# A two-helix minibinder against an archaeal HTH-type transcriptional regulator

The starting design is an 81-residue minibinder that lays two helices against its target, an archaeal helix-turn-helix (HTH) transcriptional regulator. All structures and binding effects described here come from computation, not experiment.

Target sequence: MKMESIESEFTKFCITSGKGYGLDSLSSKLFSIIYLESSEIALDQLAKITGYSLASVSNKMRLLESFGMVQRIKKPGSKKVFYYMEKDVIKLTKMHFEKIIQAEIEPAKQMMPELITKFKTKKLNKKDKTKLGIIKNYYKQMLGVEEIMIDMIQKLDKLK

Starting binder: NEEELERLRREIRRAERRFQRNFSEASRLQDELDRAKRSGGKGSKKKVRELSPLLPAVLRSARWSFTIFLVLMYLYFQKRQ

The binder's first helix runs past the target's Gly20 to Leu23 and makes polar contacts with Asn59 and Lys60. The second covers a largely hydrophobic surface that includes the target's Phe97, Ile100, Val145 and Ile148. Both touch the target's Phe67.

Each trial starts from the best design so far and is compared with it. Swapped residues always belong to the binder, and the residues they contact belong to the target.

## The hydrophobic face and its polar edges

What happens with Phe23 to Met and Ile68 to Tyr? Phe23 rests on the target's Leu23, Leu63 and Phe67, and Ile68 on Val145. The pair is predicted to be harmless but no improvement, and is left behind. Met23 trades Leu63 for Gly22, while Tyr68 only grazes Val145. Flexible, nonpolar methionine seems a passable substitute for the ring.

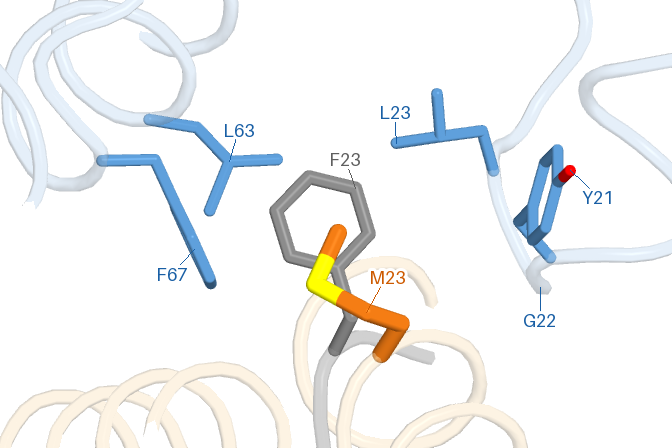
Phe23 to Met beside target Leu23, Leu63 and Phe67, with the old side chain gray, the new one orange and the target's residues blue. These views use one predicted model apiece and draw its polar contacts as dashes; the discussion ignores those that don't recur across predictions.

How do Glu11 to Ala, Glu16 to Lys and Asp34 to Ser fare? Glu11 has no steady contact, Glu16 lies against Tyr21, and Asp34 packs against and hydrogen-bonds to Asn59. Predicted affinity increases, and all three carry forward. Ala11 makes no lasting contact, Lys16 stays on Tyr21, and Ser34 keeps the hydrogen bond. Shedding three negative charges may help, but the contacts offer no clear explanation.

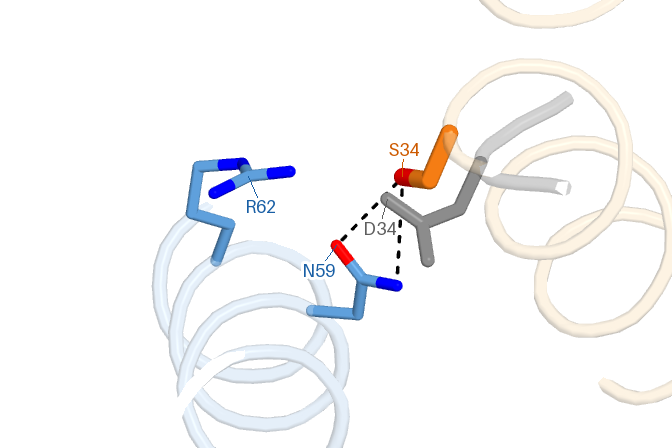
Asp34 to Ser near target Asn59 and Arg62.

What follows from Trp64 to Met with Phe66 to Arg? Trp64 spans Ile100, Glu104, Ile105 and Met142, and Phe66 leans on His96. Predicted affinity decreases sharply. Met64 just brushes Glu104, while Arg66 hydrogen-bonds to His96 and the Phe67 backbone. Lost packing or a charge placed beside nonpolar surface could be responsible.

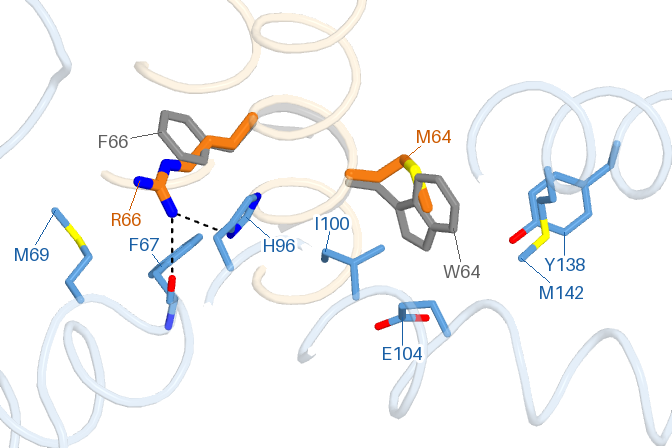
Trp64 to Met and Phe66 to Arg near target Phe67, His96, Ile100, Glu104 and Met142.

And Phe23 to Leu, Trp64 to Gly and Phe66 to His together? The old rings touch the target's Leu23 and Phe67 region, the Ile100 patch and His96, respectively. The set is predicted to be very harmful. No reliable binding pose emerges, so new contacts cannot be described. Glycine removes a side chain and tends to weaken helices, but any of the swaps could contribute.

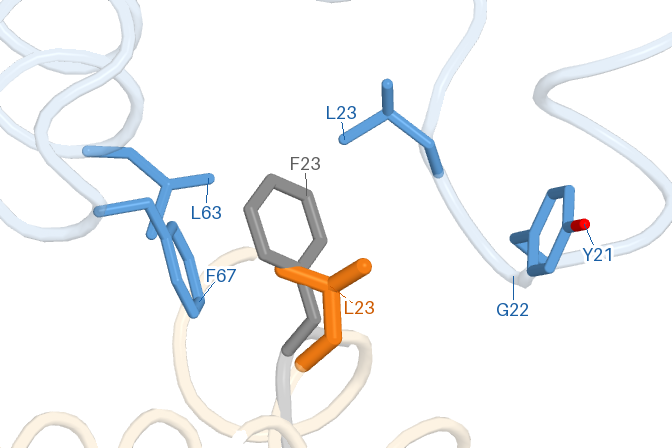
Phe23 to Leu with target Tyr21, Gly22, Leu23, Leu63 and Phe67.

## Around the target's Tyr21 and Phe67

What about Lys16 to His with Arg63 to Met? Lys16 contacts Tyr21, and Arg63 lies on Phe67. Predicted affinity holds steady, and neither is kept. His16 stays on Tyr21, while Met63 touches Phe67, His96 and Lys99. A positive charge appears dispensable at these positions.

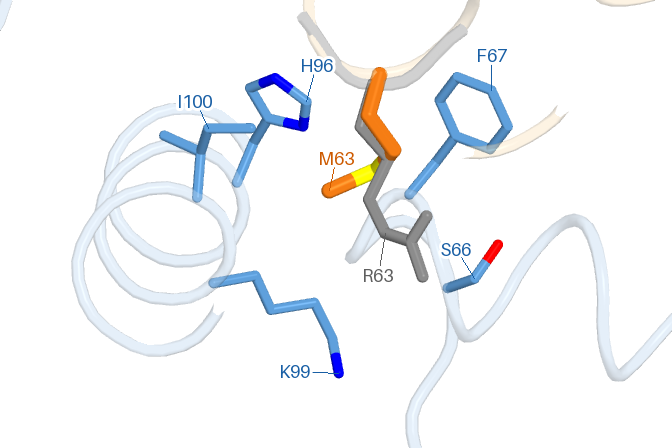
Arg63 to Met near target Phe67, His96 and Lys99.

How does the design respond to Phe19 to Gln and Gln20 to Lys? Phe19 touches Tyr21 and Phe67. Gln20 lies along Gly20 to Gly22 and hydrogen-bonds to the Gly20 backbone. The pair is predicted to be harmless, with no gain to carry forward. Gln19 loses Phe67, and Lys20 gives up the hydrogen bond and Gly22. The contacts do not explain why these losses cost so little.

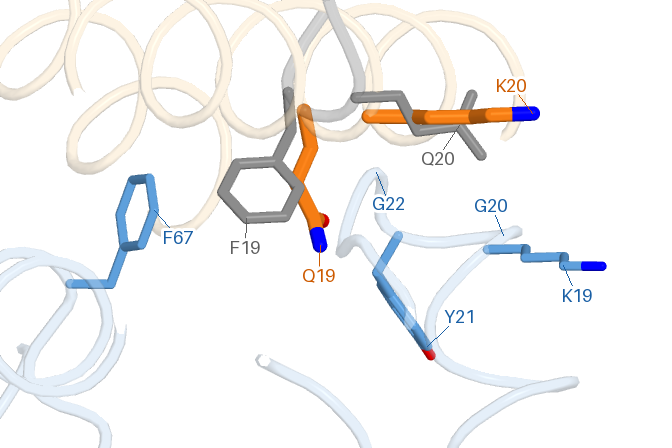
Phe19 to Gln and Gln20 to Lys near target Gly20, Tyr21, Gly22 and Phe67.

## Along the second helix and its neighbors

What comes of Ser34 to Thr and Tyr74 to Pro? Ser34 hydrogen-bonds to Asn59. Tyr74 sits against Ile148, Met152 and Lys155, and hydrogen-bonds to Asp151 and Lys155. There is a large decrease in predicted affinity. Thr34 preserves its bond, but Pro74 touches only Met152. Proline is the likelier cause, since it has neither ring surface nor hydroxyl to match tyrosine's and disrupts helices.

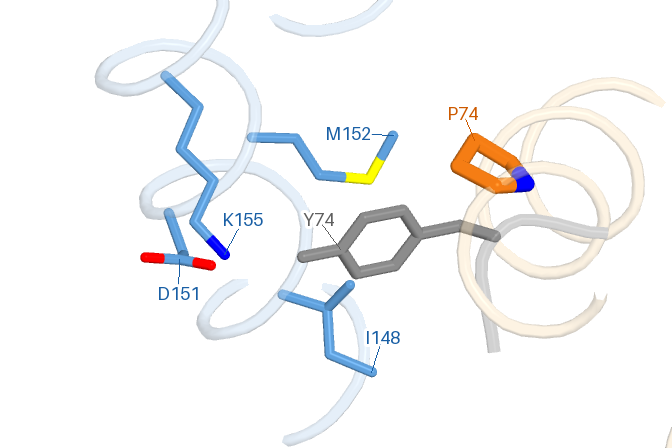
Tyr74 to Pro beside target Ile148, Asp151, Met152 and Lys155.

What if Trp64 to Met is paired with Gln30 to Asn? Trp64 covers the Ile100 patch, and Gln30 hydrogen-bonds to the Asn59 backbone. Predicted affinity is about the same, so the best design so far stands. Asn30 moves to Leu63, Met64 touches Glu104, and the binder's Thr67 picks up Ile100. Methionine can thus be tolerated at 64, which points toward Arg66 in the earlier pairing, though Asn30 might compensate here.

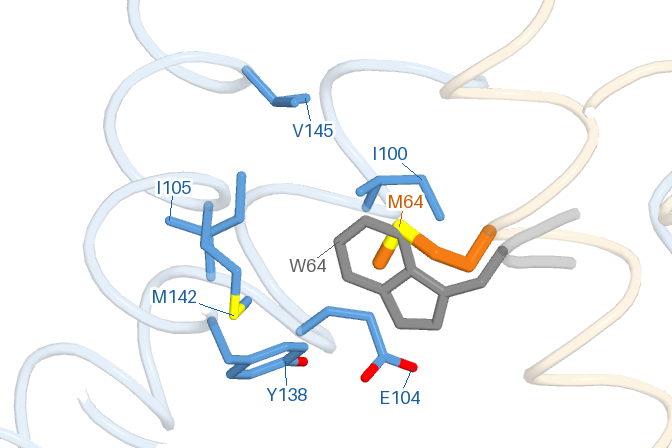
Trp64 to Met near target Ile100, Glu104, Ile105 and Met142.

How does Gln20 to Lys fare alongside Leu59 to Val? Gln20 bonds to the Gly20 backbone, and Leu59 rests on Phe67. The combination is predicted to be helpful, and both swaps stay. Lys20 lies on Tyr21 and Gly22 without that bond. Val59 touches Ser66 as well as Phe67, and the binder's Ala26 now reaches Phe67. The smaller valine may let the helices settle around this ring, though its effect is not isolated.

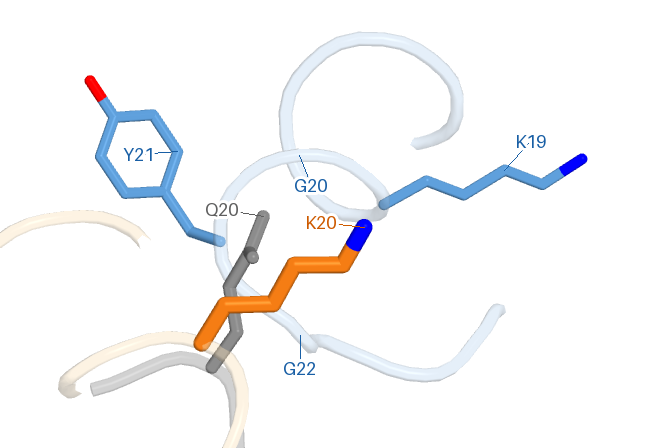
Gln20 to Lys beside target Lys19, Gly20, Tyr21 and Gly22.

What is the effect of Leu70 to Val and Tyr74 to Phe? Leu70 meets Phe97, while Tyr74 combines packing with hydrogen bonds to Asp151 and Lys155. Predicted affinity decreases. Val70 still reaches Phe97, but Phe74 loses both bonds and Ile148, and the binder's Ala26 and Val59 leave Phe67. The missing hydroxyl is a plausible cause, although the shorter valine may share in it.

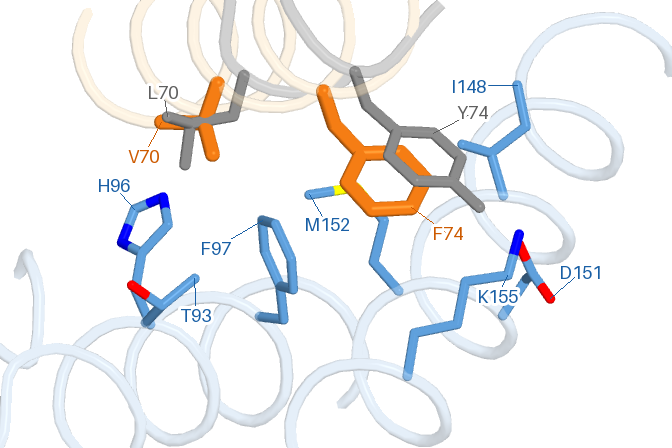
Leu70 to Val and Tyr74 to Phe near target Phe97, Ile148, Asp151, Met152 and Lys155.

What happens with Arg63 to Val, Val71 to Phe and Gln78 to Thr? Arg63 bonds to the Ser66 backbone and touches Phe67 and the like-charged Lys99. Val71 sits on Ile148, and Gln78 skims Lys155. Predicted affinity decreases steeply. Val63 touches Phe67 and Ile100, Phe71 adds Met152, and Thr78 has no stable contact. The binder's Trp64, Ile68 and Tyr74 each lose a hydrophobic partner, suggesting that the bulky Phe71 props the helix away.

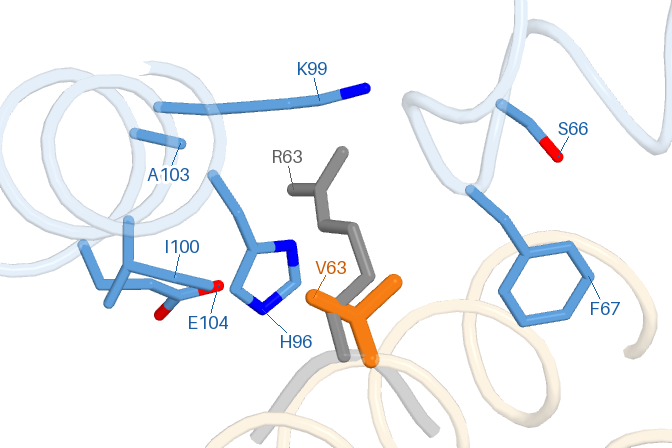
Arg63 to Val near target Ser66, Phe67, Lys99 and Ile100.

## From the target's Arg62 to its Gly22 loop

What about Lys37 to Glu and Leu55 to Lys? Neither old residue contacts the target consistently. Predicted affinity increases, and both enter the best design so far. Glu37 forms a salt bridge with Arg62, while Lys55 lightly touches Arg62 and Ser66. Offering an acid to the target's arginine probably helps, though the swaps are not tested apart.

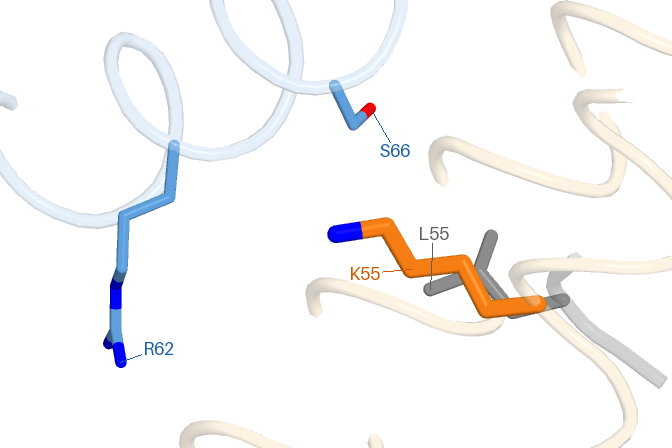
Leu55 to Lys near target Arg62 and Ser66.

How do Lys20 to Tyr, Glu37 to Ala and Val71 to Arg combine? The old residues contact Gly20 and Tyr21, Arg62, and Ile148, respectively. The trio is predicted to be harmful. The binder shifts position, with Tyr20 reaching Leu23 and Phe31 and bonding to Tyr35 and the Cys14 backbone. Ala37 loses the salt bridge, and Arg71 touches Met152 instead of Ile148. Tyrosine's new contacts apparently fail to offset the other changes.

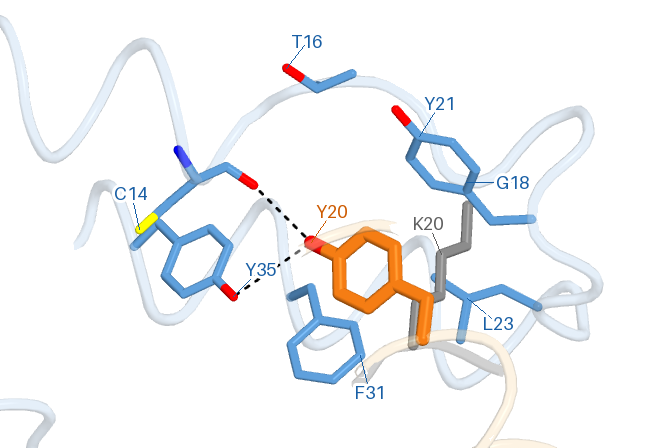
Lys20 to Tyr near target Cys14, Tyr21, Leu23, Phe31 and Tyr35, with the old binder overlaid on the new pose.

What follows from Ser24 to Ile and Arg63 to Gln? Ser24 scarcely meets Gly22. Arg63 now bonds to the Phe67 backbone, touches Phe67 and His96, and sits near Lys99. The swaps are predicted to be helpful and are retained. Ile24 packs against Gly22, and Gln63 keeps the backbone bond and His96. Added packing and relief of charge repulsion may both contribute, although uncharged Met63 brought no gain in its earlier pairing.

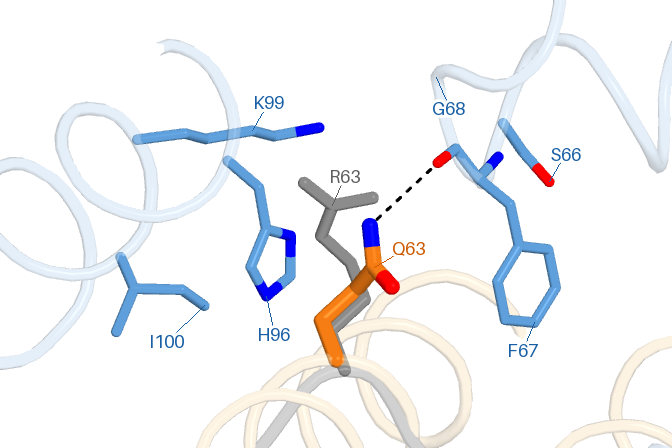
Arg63 to Gln near target Phe67, His96 and Lys99.

## The binder's Phe19 and nearby positions

What comes of Ala15 to Gly, Phe19 to Gln and Ser65 to His? Only Phe19 has steady contacts, with Tyr21 and Phe67. The set is predicted to be strongly harmful. Gln19 only grazes Tyr21, Gly15 and His65 make no lasting contact, and the binder's Glu37 loses its salt bridge. Lost ring packing and a helix loosened by glycine are both possible causes.

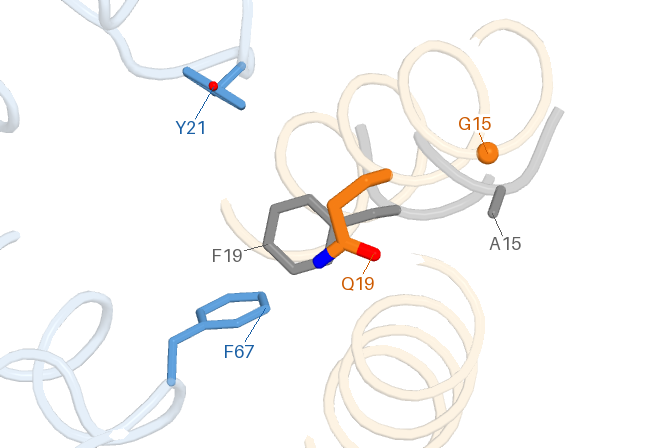
Ala15 to Gly and Phe19 to Gln with target Tyr21 and Phe67.

And Phe19 to Gln with Ala62 to Ser? Both old residues touch Phe67, and Phe19 also meets Tyr21. Predicted affinity decreases greatly. Gln19 again just skims Tyr21, while Ser62 stays against Phe67. Two polar groups probably suit this nonpolar patch poorly. Since Gln19 is tolerated in an earlier design, its cost seems to depend on the surrounding residues.

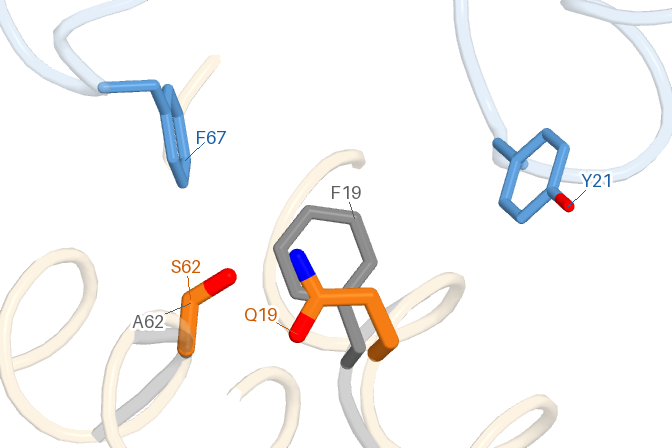
Phe19 to Gln and Ala62 to Ser with target Tyr21 and Phe67.

## What this target wants from a binder

The best design overall carries Ala11, Lys16, Lys20, Ile24, Ser34, Glu37, Lys55, Val59 and Gln63. Its modelled interface is confident, and its predicted affinity is far above that of the starting design.

Final binder: NEEELERLRRAIRRAKRRFKRNFIEASRLQDELSRAERSGGKGSKKKVRELSPLKPAVVRSAQWSFTIFLVLMYLYFQKRQ

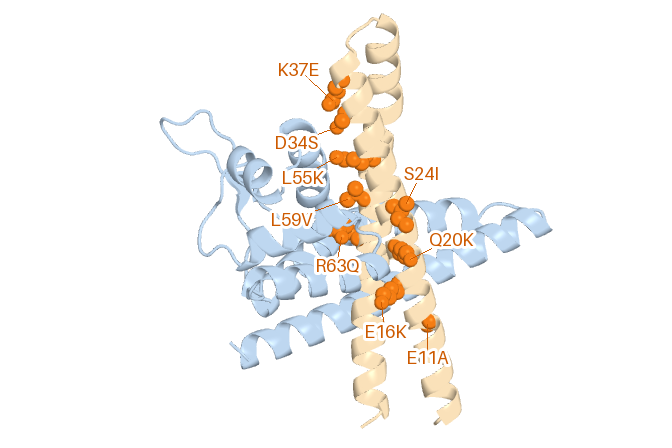
The final complex, with the target pale blue, the binder pale orange and the side chains that differ from the start as orange spheres.

The predictions favor nonpolar cover for the target's Phe67, supplied by binder Phe19, Phe23, Ala26, Val59 and Ala62. Further along the second helix, they favor keeping Phe66 against His96, a sizable hydrophobic residue at 64, compact Val71 on Ile148, and Tyr74 with its hydroxyl facing Asp151 and Lys155.

At the edges, the favored designs have a small hydrogen-bonding residue at 34 for the target's Asn59, an acid at 37 for Arg62, isoleucine at 24 against Gly22, and a neutral polar residue at 63 near Lys99.

The predictions argue against proline or glycine within the helices, large residues at 71, arginine at 66, and polar residues at both 19 and 62. Because every trial combines swaps, each of these preferences is an inference.